A proline lodged within a helix is the most distinctive residue of this site on the target, a DUF4286 domain-containing protein from Opitutaceae. The mostly helical surface around it mixes small and hydrophobic residues with polar and charged ones. The binder is an 81-residue minibinder.

Target sequence: MPAILYTVRTTCPSVQVRGRYLAWLSPNHVIEVMKGGATGVRIVLPDRASNTAPAVVETQYVFPSRKAFDDYVRLHAPTLRADGLKHFPPDSGITYERQVAEIAAEF

Starting binder sequence: GKMEIDLDIELPKEEALKYVEEKLEFAKKNFPNFKEESFKVSEKKDPKTGKDYIYLYLYNEDEKGSIFRMYVKIKLVEEEN

The predicted pose of the binder on its target:
């Protein structure tokens, strides 16, 4: 049974907003997702194409199985997403993209 | 287990101080053996640029040998309008 990579790509309008997002995210929010079943996490700051490009954070969570991820989505995700929206409402300029993938290999 | 956090971030000073306070509260909540010397905060000025930074260090090792280490460098910036 393959592990699952759950990626939350957060696009921030500025490096200052990204700083605030990172301050909220690590470690407090990440620890709650791990309590919900994630066994690993990597927070990635993609290079910006230019000083005018959005500032991005990719939070990459590993879940040990599809079932573990599905349980997280059912039992924990609504509360944790609500907390994120409380701190960063839609008018903050932050947008999110979420991807779920199987981890085919790690070396 | 082991968890390590190493971040460089930029925040206005008021928000950086709130961040520091929140991480102290995190440590008290999550680390039963938390000791004051395990949480270190310093404010320093870079002599080349004149910019102020806050450095935050947090370490914990529980009785099972699991390690939490956190190092955050916060560049203090002007508030955006």
């Amino acid at each position: 049974m393959p592990a699952i990579l759950y990626t939350v790509r957060t696009t921030c309008p500025s490096v200052q907003v990204r700083g605030r997002y990172l301050a909220w995210l690590s470690p407090n929010h990440v620890i709650e997702v791990m309590k919900g079943g994630a066994t690993g996490v990597r927070i990635v700051l993609p290079d910006r194409a230019s000083n005018t490009a959005p500032a991005v954070v990719e939070t990459q969570y590993v879940f040990p199985s599809r079932k573990a991820f599905d349980d997280y989505v059912r039992l924990h995700a609504p509360t944790l997403r609500a907390d994120g929206l409380k701190h960063f409402p839609p008018d903050s300029g932050i947008t999110y993209e979420r991807q779920v993938a199987e981890i085919a290999a790690e070396f | 287990g082991k968890m390590e956090i190493d971040l460089d971030i930029e925040l206005p000073k008021e928000e950086a101080l709130k961040y520091v306070e929140e991480k102290l509260e995190f440590a008290k909540k999550n680390f039963p053996n938390f000791k004051e010397e395990s949480f270190k905060v310093s404010e320093k000025k870079d002599p080349k640029t004149g910019k102020d930074y806050i450095y935050l260090y947090l370490y914990n090792e529980d009785e099972k040998g699991s390690i939490f280490r956190m190092y955050v460098k916060i560049k203090l910036v002007e508030e955006e309008n």

Every structure and every change in binding described here is a computational prediction, not an experimental observation.

At the start, binder residues I5, K23, F26, F68 and M70 gather around that proline, target P27. To one side, binder M3 lies against target I31 and M34. To the other, binder I9, L11, E15 and Y19 cover the stretch from target G19 to A23, and binder E80 reaches target Q16. Each round edits the best design so far, called the parent, and all edits are to the binder.

Round 1 makes E22D in the first helix, an edit that is expected to help. The glutamate only grazes target N28, whereas the aspartate forms a hydrogen bond with it. Since the charge is unchanged, the likely advantage is geometric: a side chain shorter by one methylene holds its carboxylate where the asparagine amide can donate to it. The edit is carried forward.

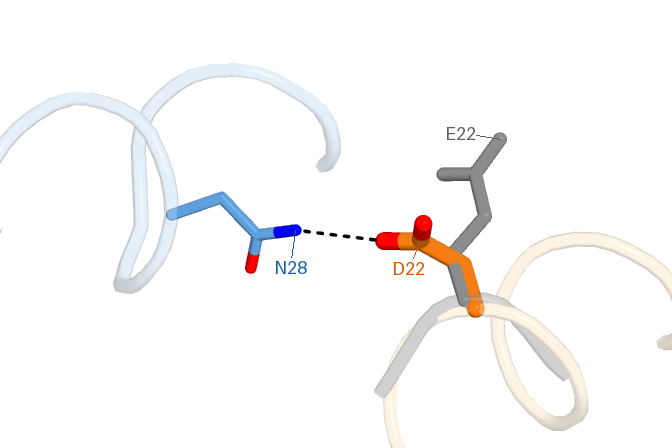
E22D beside target N28, with the old side chain in gray, the new one in orange and the target in blue. The close-ups each come from a single predicted structure, whose polar contacts are dashed; the text counts only contacts that most of the models share.

In round 2, E79P alters the loop near the C terminus, and the predicted effect is positive. The glutamate has no lasting contact with the target, and the proline merely brushes target Q16. Its neighbors gain more, as the backbone of binder E78 now hydrogen bonds to target Q16 and binder E80 to target S14. Proline restricts the backbone and may settle the tail in a shape that suits these bonds. This design becomes the parent.

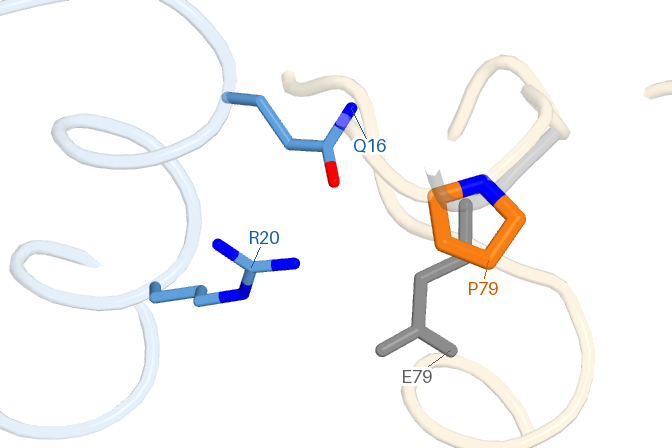
E79P, shown with target Q16 and R20.

Round 3 combines F31L/Y57K and gives a better predicted binder. Neither loop position 31 nor position 57 in the third strand engages the target, before or after. Elsewhere, binder K23 gains a hydrogen bond to the backbone of target S26. A small adjustment of the fold could be responsible, but the contacts do not show how, or which edit matters. Both are kept.

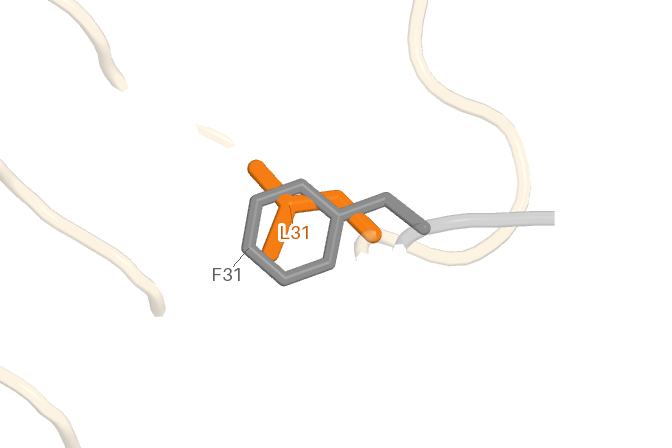
F31L, with no target residue near enough to be drawn.

K23N/P79E, in round 4, is predicted to be strongly deleterious. From the first helix, the parent's K23 rests against target P27 and hydrogen bonds to target N28 and the backbone of A23 and S26. Asparagine retains only the proline contact, probably for lack of reach. Restoring glutamate at binder position 79 removes the light touch on target Q16, which also loses binder P12 and E78, and the bond from binder D22 to target N28 disappears. New hydrogen bonds from binder Y19 to the target S26 backbone and binder N30 to target K35 evidently do not compensate. The cost cannot be divided between the edits, and neither is kept.

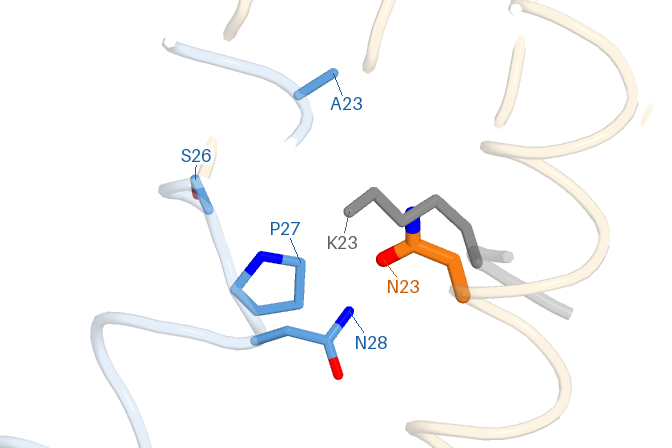
K23N among target A23, S26, P27 and N28.

Round 5 places I9P in the first strand, and the design is predicted to bind worse. Both residues lie against target G19, so the contacts do not explain the loss. Proline has no backbone amide hydrogen and usually fits poorly within a strand, which suggests a cost to the binder's own sheet. Isoleucine stays.

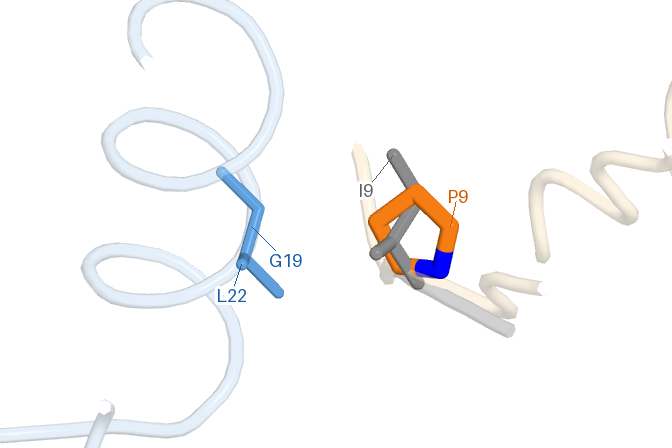
I9P, with target G19 and L22.

The charge reversals E21K/E61K of round 6 are predicted to be neutral. These positions, in the first helix and third strand, stay clear of the target with either charge, which probably accounts for the indifference. The parent is unchanged.

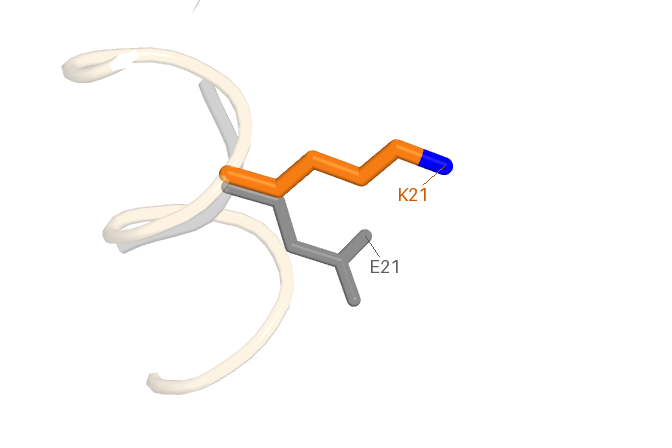
E21K, with no target residue close enough to show.

Round 7 tries K2R at the beginning of the first strand and leaves predicted binding about the same. The positive charge is preserved, and neither side chain holds on to the target. The edit is not adopted.

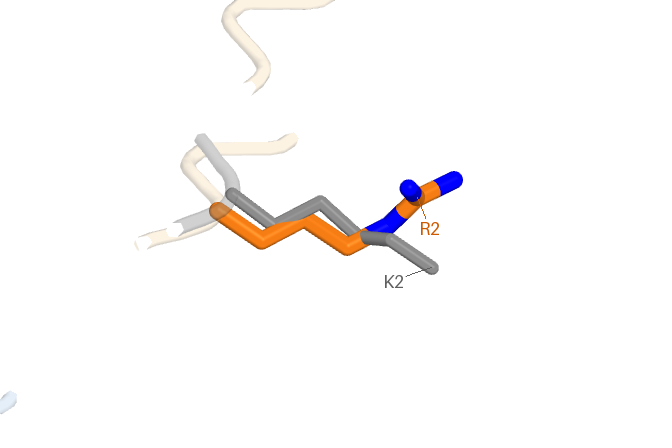
K2R, without any target residue in drawing range.

In round 8, F26D is expected to hurt badly. The phenylalanine, on the first helix, spreads over target P27, N28 and I31. With aspartate there, the binder cannot be placed on the target with confidence, so no new contacts can be described. A small charged group is presumably a poor replacement for a ring that covers proline and isoleucine. The parent keeps F26.

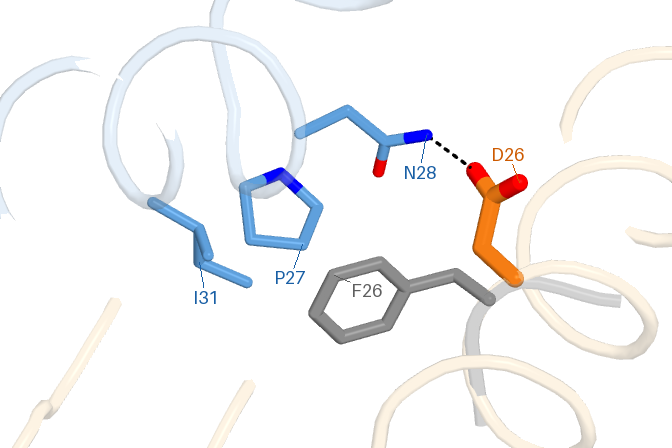
F26D, shown with target P27, N28 and I31.

Round 9 pairs K23L/E80K and yields a much poorer predicted binder. Leucine still meets target P27 but cannot make lysine's side-chain hydrogen bonds. In the tail, binder K80 stays against target Q16 without the bonds that E80 makes to it and to target S14. Binder P12 and D22 also lose their contacts, while binder Y19 gains a bond to the target S26 backbone. Together with round 4, this suggests that position 23 needs both length and a hydrogen bond donor, although neither round changes it alone. Both edits are dropped.

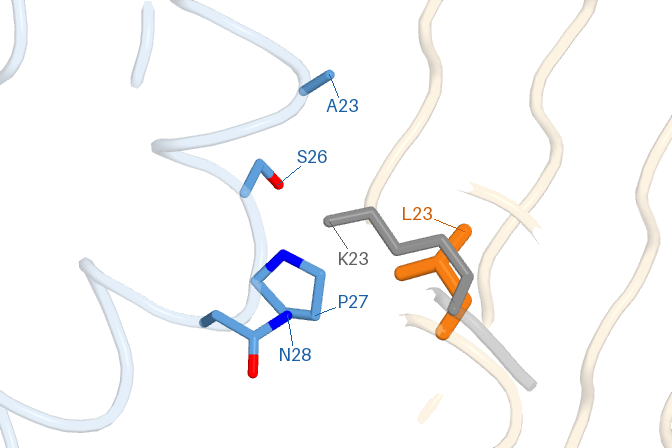
K23L alongside target A23, S26, P27 and N28.

For D52T/E61K, in round 10, the predicted effect is negligible. Both positions belong to the third strand, and neither the old nor the new residues make a persistent contact with the target. As in round 6, changing charge away from the interface seems to matter little, and the parent stands.

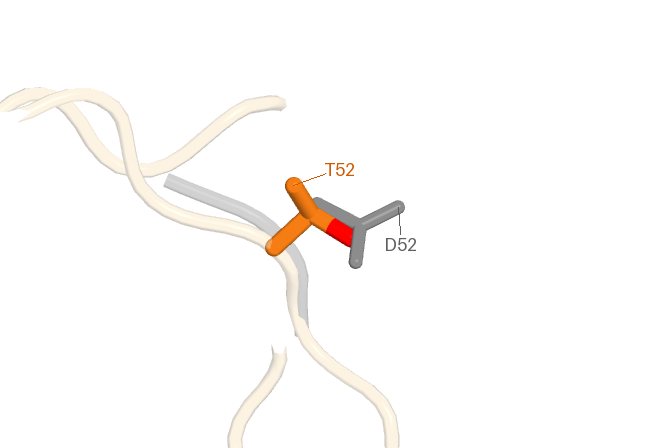
D52T, with no target residue near enough to appear.

Round 11 introduces L11F in the first strand and is predicted to bind about as well as the parent. Phenylalanine keeps leucine's contacts with target G19 and R20 and extends to A23. Binder E10 gains a hydrogen bond to target Q16, but binder P12 and E78 let go of that residue, and binder I9 leaves target G19. The larger ring appears to trade some contacts for others, and leucine is retained.

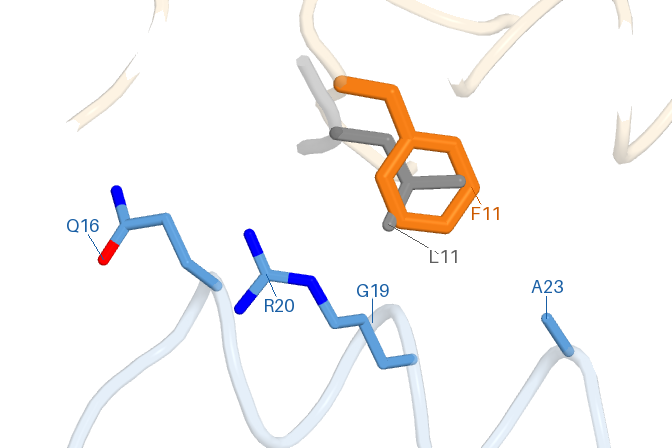
L11F with target Q16, G19, R20 and A23.

V77I, the edit of round 12, has a large negative predicted effect. Either residue in this loop position leans on target Q16. With isoleucine, however, Q16 loses its contact with binder P12 and its backbone hydrogen bonds with binder E78 and E80. The extra methylene may crowd a closely fitted corner and displace the tail, so even a conservative edit can be costly through its neighbors. Valine remains.

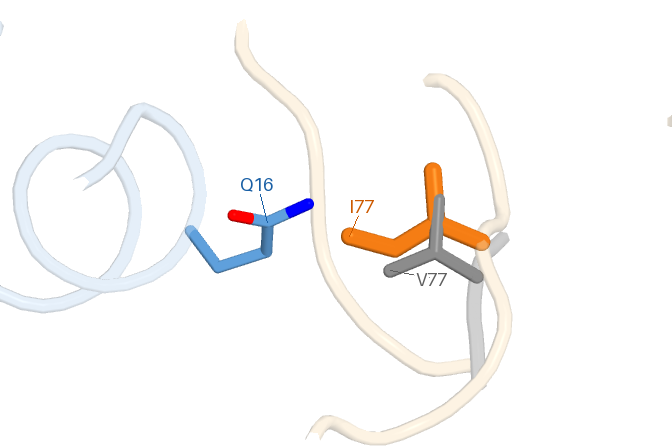
V77I next to target Q16.

Round 13 makes the reversion D22E, which is predicted to be deleterious. Glutamate gives up the hydrogen bond to target N28, and binder K23 loses its bond to the target S26 backbone. This agrees with round 1 in a different background and hints that the shorter acid also helps position the adjacent lysine. The parent keeps D22.

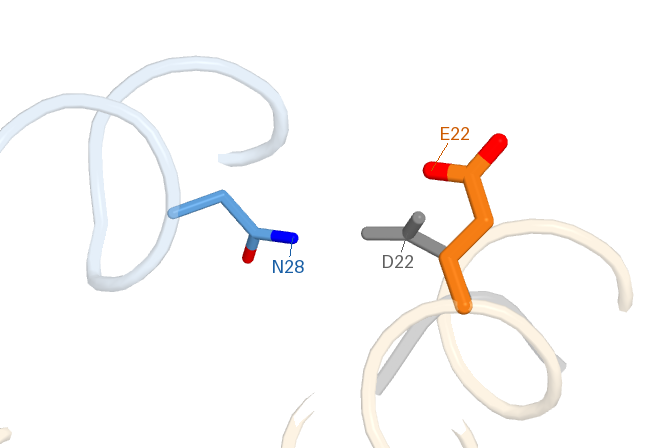
D22E beside target N28.

With L11M/E15I in round 14, the design is predicted to bind far worse. Binder E15, in the first helix, lies along target R20 and forms a salt bridge with it, and isoleucine does neither. Methionine at position 11 also leaves R20 and only skims target G19 and A23. Binder P12 and E78 lose target Q16, and binder K23 loses target S26. Abandoning the arginine is a plausible cause, but both edits contribute to that, and neither is carried forward.

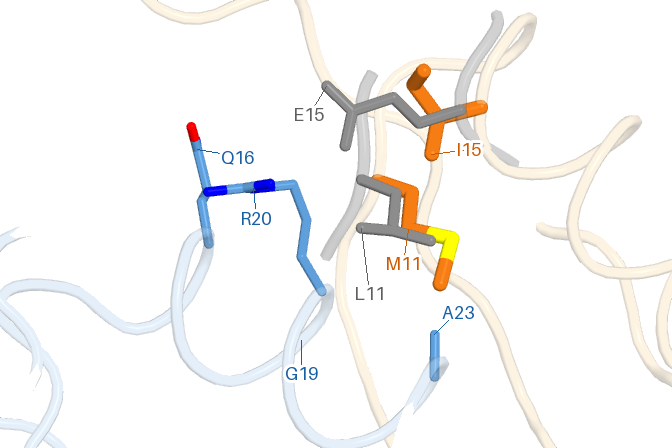
L11M/E15I, shown with target Q16, G19, R20 and A23.

Round 15 tests E15S/F68Y, a pair expected to hurt severely. Serine, short and uncharged, loses both the contact and the salt bridge with target R20. In the fourth strand, tyrosine gives up phenylalanine's place against target P27 for a glancing contact with I31, perhaps because its hydroxyl is hard to accommodate. The backbone bond from binder E78 to target Q16 goes as well. Either edit could account for the loss, and both are discarded.

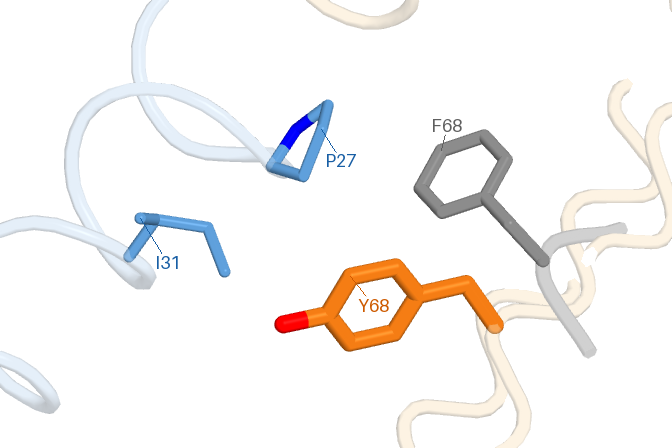
F68Y with target P27 and I31.

In round 16, E15K alone produces a much poorer predicted binder. Lysine still lies against target R20, but like charges now replace the salt bridge. Binder P12 parts from target Q16 and binder E80 loses its hydrogen bonds to target S14 and Q16, although binder M3 picks up target M34. Every replacement of E15 removes the salt bridge, and this isolated one best supports the inference that the negative charge matters. Glutamate stays.

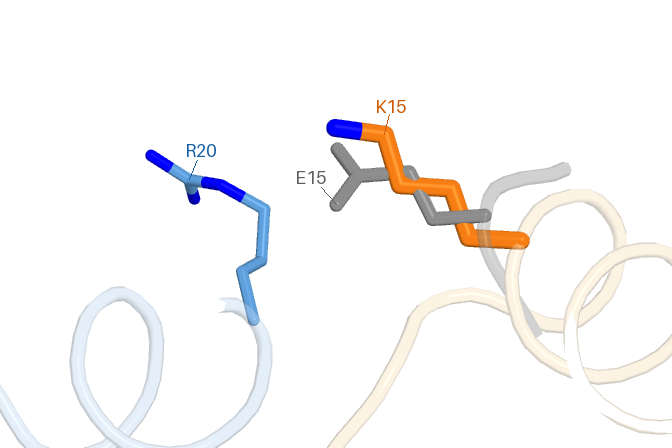
E15K next to target R20.

Round 17 adds a hydroxyl through F26Y, and the predicted effect is strongly negative. Tyrosine covers target P27, N28 and I31 just as phenylalanine does, so the contacts offer no explanation. One possibility, consistent with F26D, is that this patch tolerates a polar group poorly. The edit is not kept.

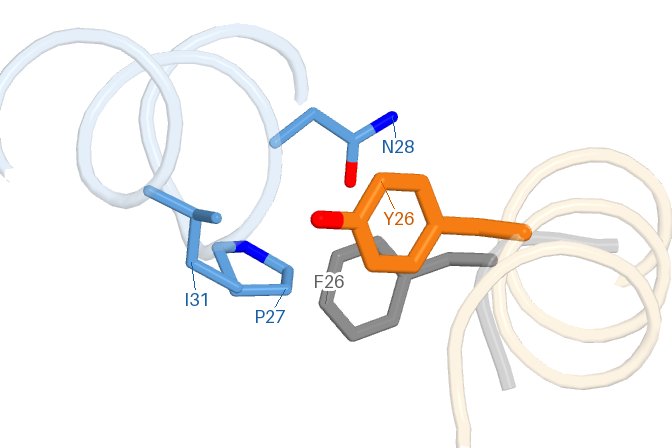
F26Y against target P27, N28 and I31.

The best design overall is the parent established in round 3. It carries E22D/F31L/Y57K/E79P, has a confidently modelled interface and is predicted to bind far better than the starting design.

Final binder sequence: GKMEIDLDIELPKEEALKYVEDKLEFAKKNLPNFKEESFKVSEKKDPKTGKDYIYLKLYNEDEKGSIFRMYVKIKLVEPEN

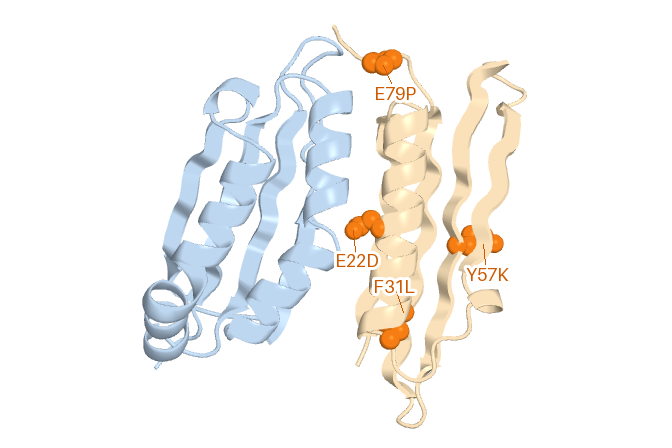
The whole final complex, with the target in pale blue, the binder in pale orange and the side chains of E22D/F31L/Y57K/E79P as orange spheres.

The predictions favor a binder that surrounds target P27 with nonpolar side chains and makes well-placed polar contacts beside it. That means phenylalanine at binder position 26, supported by I5 and F68, and aspartate in preference to glutamate at 22 for target N28. Lysine at 23 appears suited to reaching N28 and the target backbone, though the evidence for both K23 and F68 comes from paired edits. Target R20 calls for an acidic partner at binder position 15, with leucine or phenylalanine nearby at 11. Around target S14 and Q16, the favored tail has valine at 77 and proline at 79, with E78 and E80 supplying hydrogen bonds. Binder L31 and K57 are favored as a pair, while the other edits tried away from the interface are predicted to be neutral. The changes to avoid, on these predictions, are a polar group at binder position 26, a positive charge at 15, proline in the strand at 9, added bulk at 77 and, less certainly, any loss of the acid at 15 or the lysine at 23.